Biochemist: The target is a DUF7674 family protein from Rhodobacterales.

Target sequence: MAFGDLEDVEEVQEVQDIVEMYEDFREQYPELTKIADAVHVAVWDRVDEAIYCWFESLAEALNRQIGLADRNIDFTSVFSFFDGKYRKGSKDVKDCIDVSFVENLFWRVRQEDAAPVWDLLPEHLQELYLGFHGRPPPNGLA

Starting binder: MSLEEFKAEVEELYRAFKANAPNLSPEQREKFERFFEEVLSNPERFAKHPPYPLEKFRAILRVIRA

Folding the sequences together gives this model.
């Protein structure tokens, strides 16, 4: 299919493994999902649109929470979820975790806020981040 | 498709984005601008992983046309 005919993008096959990861996360983390959905809708209008990009929306939601004094997020649990999905996942799942979730973690988060959360990120996921950014957080600060 | 054809089509979508940017929220403009900068600076990465860029292009186009 020619890329210049973007109206035919709807013919791109649904990646079932990505949808399954999305559904599994939403079931396991309902409160965090509500926060991520609000971020997602602000950009994409619908919760069930651009599911591949939902993991970027989740990363942004997490980034906003990192600096909060009263945050109530179990980062270790969330990161373990994605570490497990990465290790057992298809190529499509691995790619989604890498370029949608991990690449967007810590974007514009100050070093003092990011560092303790970075230390909770499993080594395998840290390697993905470093593979793209070339250095630990912070990234994206002007 | 060739890498050059991919880049040309991304540039065409980028121009459509810029033409419609006044109708987008500041958050949408910033996020889409960042995405286009990433793709155009490293197109080989995105040309090799078609499910992600195609889903994101489709989603951006839908927002632009809304």

Structural biologist: The structures are all modeled, so every effect on binding is a prediction rather than a measurement.

Biochemist: What's the binding verdict on R45W?

Structural biologist: Favorable: stronger predicted binding. In the binder's third helix, Arg45 forms a salt bridge with target Glu103 and touches Phe132. Tryptophan gives up the bridge but reaches both Val99 and Phe132, and binder Phe46 also meets Phe132. A broad ring probably suits this hydrophobic patch better, although some distant contacts with target Phe3 disappear. This becomes the working design.

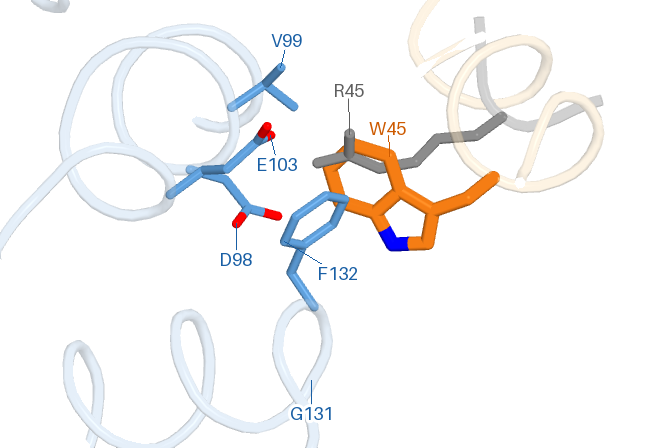
R45W, with the old side chain gray, the new one orange, and target residues including Val99, Glu103 and Phe132 blue. Throughout, dashed lines are the polar contacts of just the one model drawn; the description keeps to bonds found in a majority of the models.

Biochemist: After H49Y, does the binder bind more or less avidly?

Structural biologist: Less avidly, the model suggests. Binder His49 sits in a loop against target Asp95 and Val99. Tyrosine touches the same pair, so the contacts don't explain the drop. Histidine stays.

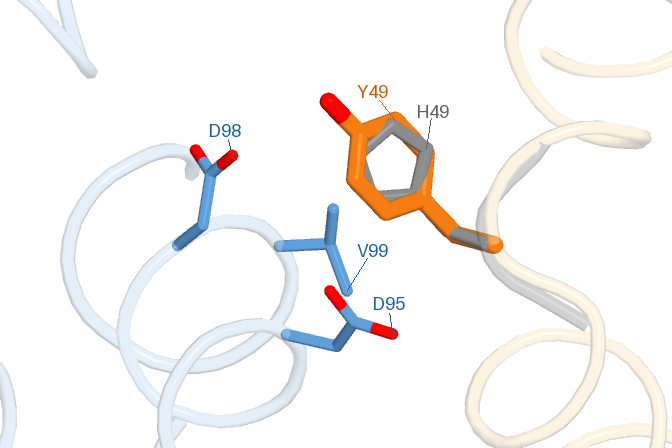
H49Y with target Asp95, Asp98 and Val99.

Biochemist: Is it true that N23K, A59F and V63I together would leave binding unaffected?

Structural biologist: No, predicted binding would rise. In the fourth helix, Ala59 touches target Trp44 and Ala50, while phenylalanine spreads across Val43, Trp44, Asp45 and Glu49. Position 63 loses its contact with Trp44, and position 23, in the first helix, has no steady partner either way. Elsewhere, binder Trp45 gains a hydrogen bond to target Glu103. The ring's wider coverage may help, but no replacement can be credited alone. All three join the working design.

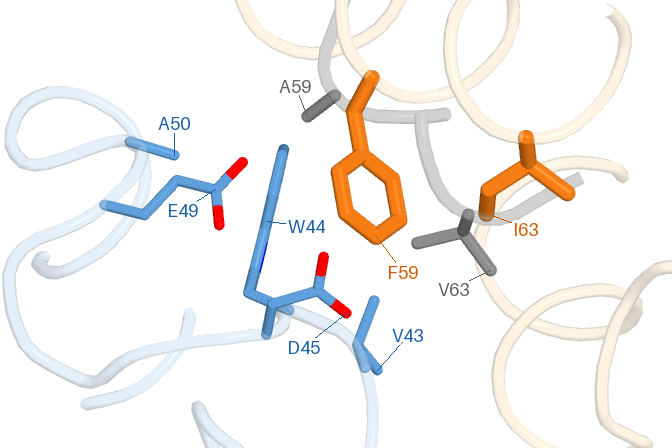
A59F and V63I with target Val43, Trp44, Asp45, Glu49 and Ala50.

Biochemist: I'd welcome your opinion on whether K56A pushes affinity up or down.

Structural biologist: Down, sharply, in the prediction. Lys56, in the fourth helix, lies against target Trp44 and Cys53 and pairs with Glu56. Alanine has neither the reach nor the charge for that, which may be why the variant can't be placed reliably on the target. We keep lysine.

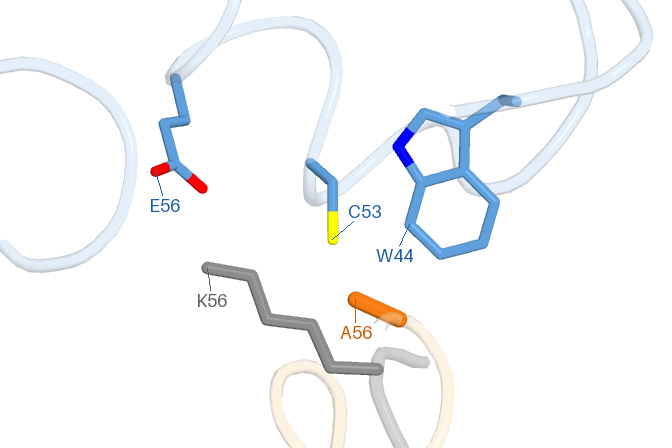
K56A with target Trp44, Cys53 and Glu56.

Biochemist: Tighter or looser binding after P53V?

Structural biologist: Looser, as modeled. Neither residue has a steady target contact at this fourth-helix position. Nearby, binder Tyr52 loses target Cys53 and Glu56, while other binder residues gain Trp44. Proline restricts the backbone and may help position its neighbors, so the effect could be indirect. It stays.

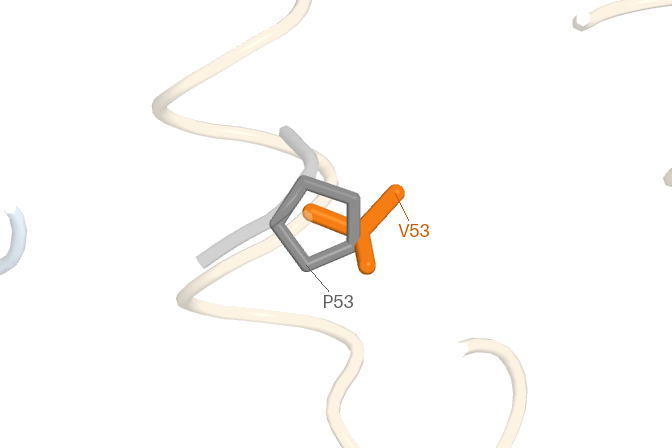
P53V, with no target residue near enough to be drawn.

Biochemist: What's the verdict on K31E?

Structural biologist: Unfavorable: much weaker predicted binding. From the second helix, Lys31 rests against target Val43 and forms salt bridges with Glu56 and Glu60. Glutamate would face those two acids with a like charge, and no dependable complex emerges. The working design stands.

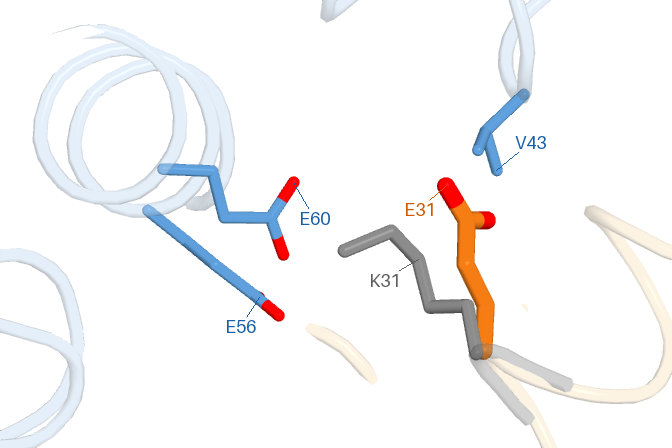
K31E laid onto the earlier design's pose, with target Val43, Glu56 and Glu60.

Biochemist: After Q28K, does it bind more or less avidly?

Structural biologist: Far less avidly, the model says. Gln28, also in the second helix, touches target Val43 and hydrogen-bonds to its backbone. With lysine the binding arrangement becomes uncertain, perhaps because it can't reproduce the amide's geometry. Even on an acidic target, positive charge doesn't suit every position. Glutamine stays.

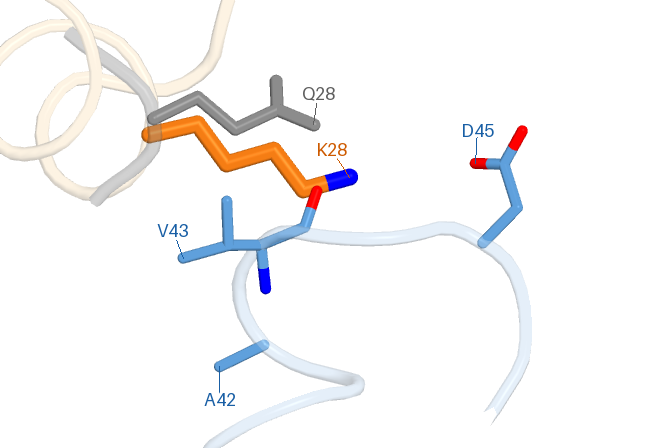
Q28K laid onto the earlier design's pose, with target Ala42, Val43 and Asp45.

Biochemist: Would E9L, F57L and F59V together leave binding unaffected?

Structural biologist: No, predicted binding would drop steeply. In the first helix, position 9 trades target Ala2 and Phe3 for Asp5, Leu6 and Val9. In the fourth, position 57 trades Phe3 for Val9, and Val59 touches only Trp44 and Ala50. Binder Trp45 also loses its hydrogen bond. Removing two rings may spoil the fit, but the effects can't be separated. None is kept.

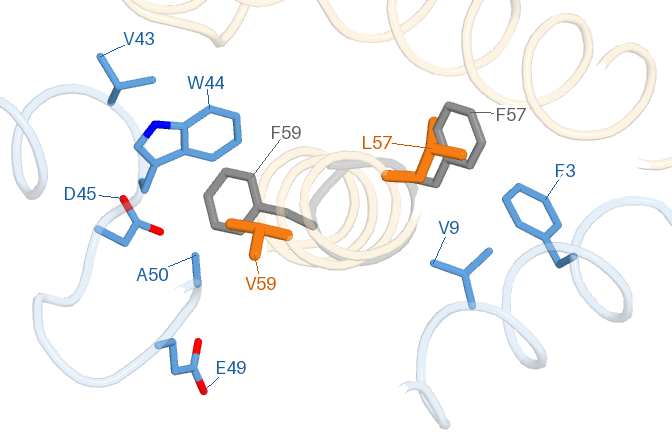
F59V and F57L with target residues including Phe3, Val9, Trp44 and Ala50.

Biochemist: Do you think P51T pushes affinity up or down?

Structural biologist: Down, and far down, as computed. Pro51, early in the fourth helix, touches target Tyr52, and so does threonine. Further off, binder Trp45 loses Asp98 and its hydrogen bond to Glu103, and binder Phe46 loses Val99, despite gains around target Trp44. Proline's rigidity may keep that stretch aligned, so it remains.

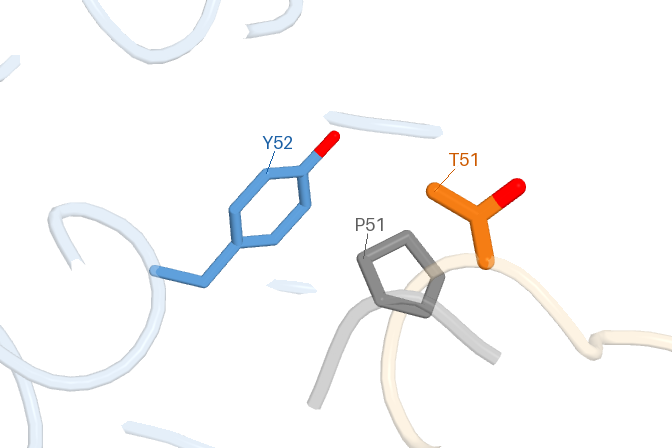
P51T with target Tyr52.

Biochemist: Tighter or looser after W45E?

Structural biologist: Much looser, by prediction. Binder Trp45 covers target Asp98, Val99, Glu103 and Phe132 and hydrogen-bonds to Glu103. The glutamate variant finds no reliable placement. It probably covers the hydrophobic patch poorly and repels the flanking acids, which arginine and tryptophan would not. We keep tryptophan.

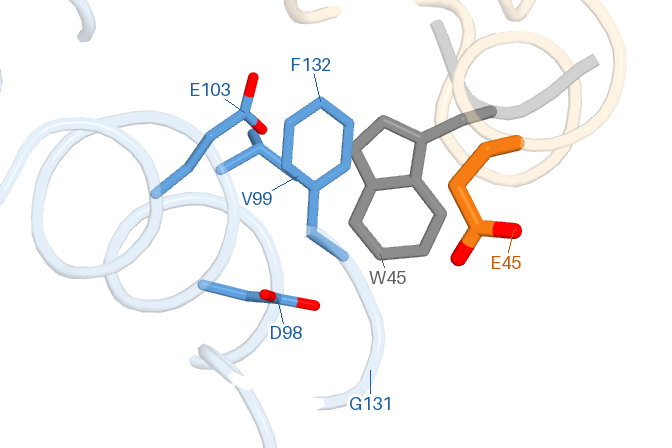
W45E with target residues including Asp98, Val99, Glu103 and Phe132.

Biochemist: What's the binding verdict on P22D?

Structural biologist: Favorable: the model gives stronger binding. Neither proline nor aspartate makes steady target contact from this first-helix position. The only addition is between binder Phe46 and target Glu103, so the contacts offer little explanation. Asp22 enters the working design.

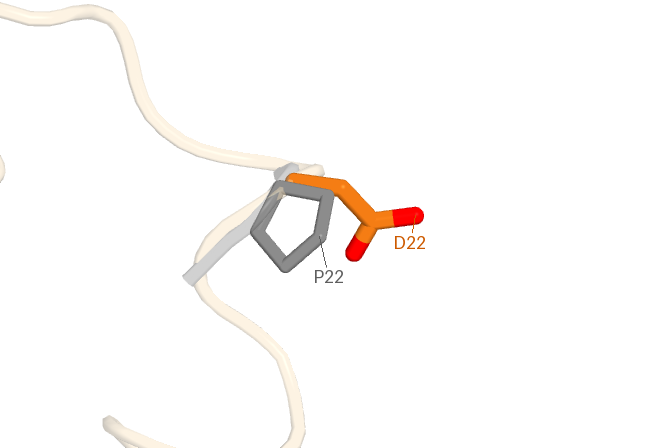
P22D, with no target residue within drawing range.

Biochemist: After F32L, is binding more or less avid?

Structural biologist: Much less avid, the prediction says. Phe32, in the second helix, leans on target Val43, whereas leucine makes no lasting contact. Binder Phe59 also loses Asp45 and Glu49, though binder Arg62 gains a hydrogen bond to the target's Trp44 backbone. Being hydrophobic is apparently not enough here, and the ring's reach may matter. Phenylalanine stays.

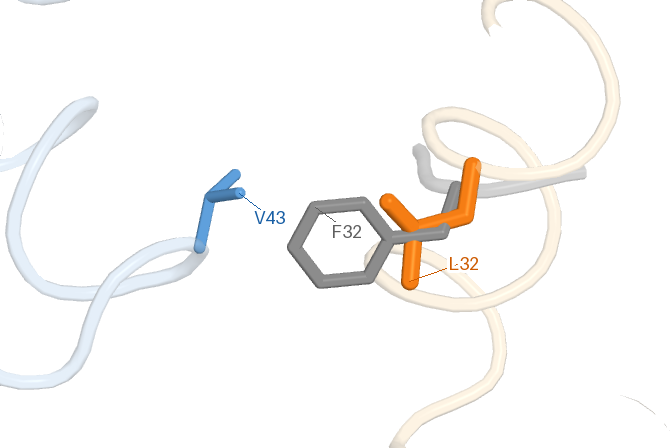
F32L with target Val43.

Biochemist: Is it true that F57W would leave binding unaffected?

Structural biologist: No, modeled binding would fall a long way. Binder Phe57 nestles against target Phe3 and Leu6. With tryptophan the complex is poorly defined, possibly because the larger ring fits badly. Leucine here was also part of a much weaker prediction, though alongside other replacements. Phe57 remains.

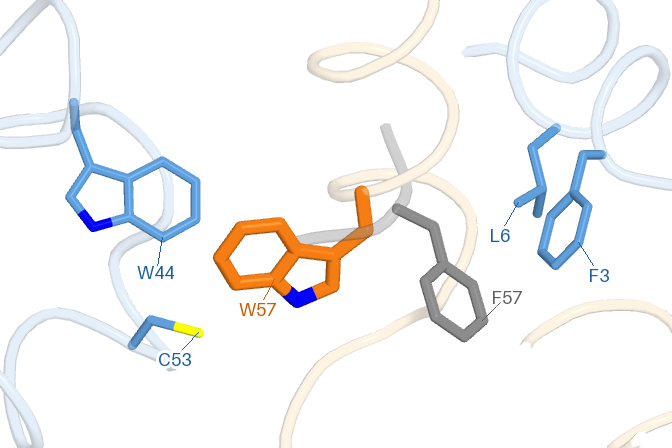
F57W laid onto the earlier design's pose, with target Phe3, Leu6, Trp44 and Cys53.

Biochemist: I'd welcome your opinion on L13R, S25Q and R65W together: affinity up or down?

Structural biologist: Predicted to go well down. Leu13, in the first helix, touches target Phe3, Ser25 grazes Ala42 from a loop, and Arg65, in the fourth helix, pairs with Glu7. The variant has no trustworthy placement. A charge beside Phe3 or the loss of the salt bridge could contribute, but this step isolates neither. None carries forward.

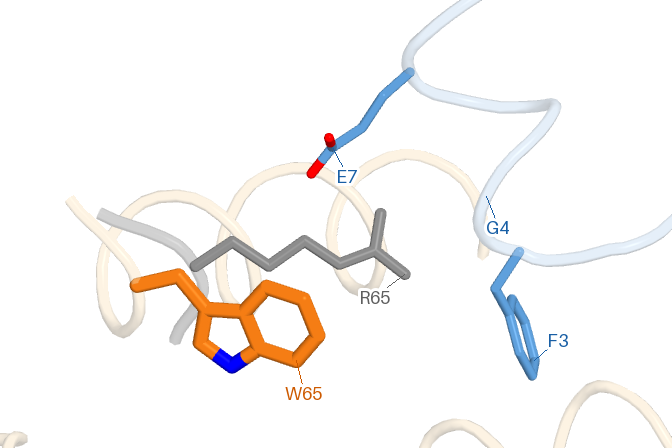
R65W laid onto the earlier design's pose, with target Phe3, Gly4 and Glu7.

Biochemist: Tighter or looser after E9M, W45E and K56A?

Structural biologist: Far looser in the model. Binder Glu9 touches target Ala2 and Phe3, Trp45 covers the Val99 patch, and Lys56 pairs with Glu56. The variant can't be positioned with any certainty. W45E and K56A each did that alone, so we learn little about methionine. The working design is unchanged.

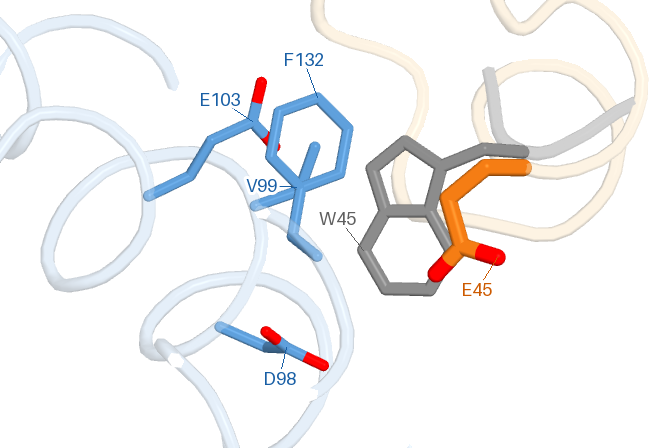
W45E laid onto the earlier design's pose, with target Asp98, Val99, Glu103 and Phe132.

Biochemist: And the verdict on L13W?

Structural biologist: Indifferent: no real change in predicted binding. Binder position 13 switches from target Phe3 to Val9. Binder Leu61 gains Glu10 and Arg62 hydrogen-bonds to the Trp44 backbone, but binder Phe32 and Phe59 both lose Val43. Gains and losses may roughly cancel. Leucine stays.

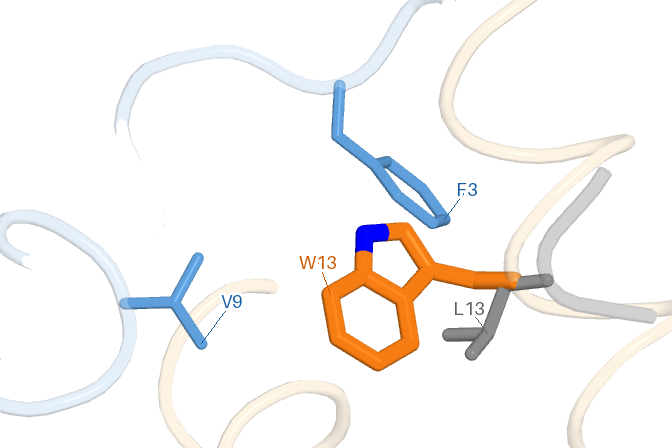
L13W with target Phe3 and Val9.

Biochemist: After S25A, does the binder bind more or less avidly?

Structural biologist: Far less avidly, as computed. Binder Ser25 only brushes target Ala42, yet alanine leaves the complex unresolved. So slight a contact doesn't explain that, although the hydroxyl might steady the binder's own loop. Serine is retained.

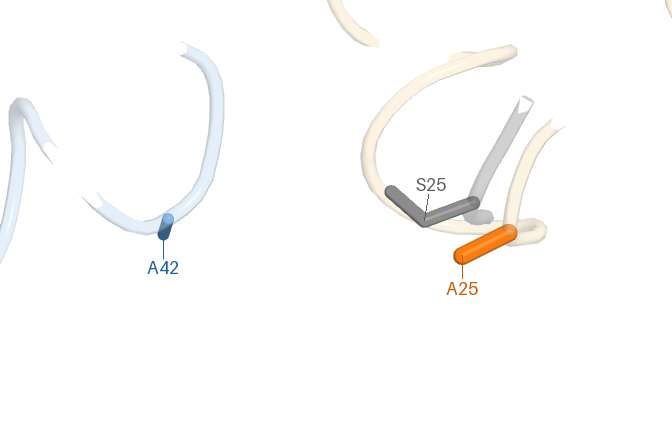
S25A laid onto the earlier design's pose, with target Ala42.

Biochemist: Would P51I, K56E and L61I together leave binding unaffected?

Structural biologist: No, predicted binding would drop heavily. Along the fourth helix, Pro51 touches target Tyr52, Lys56 pairs with Glu56, and Leu61 meets Phe3. No convincing complex results. Turning that salt bridge into two facing acids is a plausible cause, but replacing Pro51 alone was also costly, so the blame can't be assigned. None is kept.

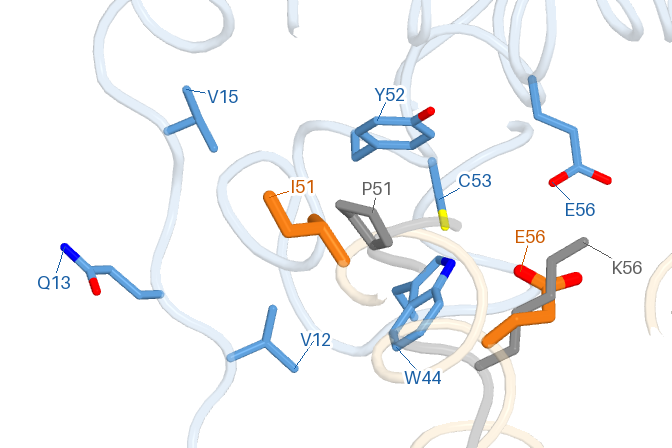
K56E and P51I with target residues including Trp44, Tyr52, Cys53 and Glu56.

Biochemist: Which design comes out best overall?

Structural biologist: The one carrying P22D, N23K, R45W, A59F and V63I. Its predicted binding is far better than at the start, and its interface is confidently modeled.

Final binder: MSLEEFKAEVEELYRAFKANADKLSPEQREKFERFFEEVLSNPEWFAKHPPYPLEKFRFILRIIRA

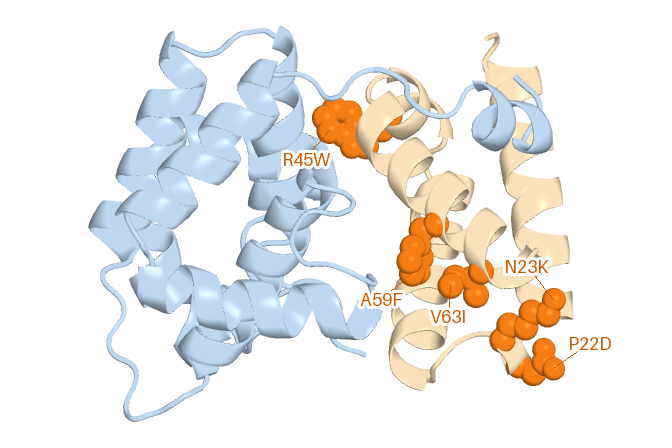
The whole final complex, target pale blue and binder pale orange, with side chains that differ from the start as orange spheres.

Biochemist: So what does this target want from a binder?

Structural biologist: The predictions favor aromatic rings on its hydrophobic patches: binder Trp45 and Phe46 over target Val99 and Phe132, Phe32 against Val43, and Phe57 against Phe3 and Leu6. Phe59 by target Trp44 fits that pattern, though it was never tested alone.

They also favor lysines at binder positions 31 and 56, both facing target Glu56, with Lys31 reaching Glu60 too. Binder Gln28 supplies an amide for the target's Val43 backbone. Binder Arg62 and Arg65 add salt bridges, whose separate worth is untested.

The models argue against acids at binder positions 31 and 45, removing the charge at 56, a smaller side chain at 32, and a larger ring at 49 or 57. They also favor leaving binder Ser25, Pro51 and Pro53 alone, since even residues with little or no target contact may help hold the interface in shape.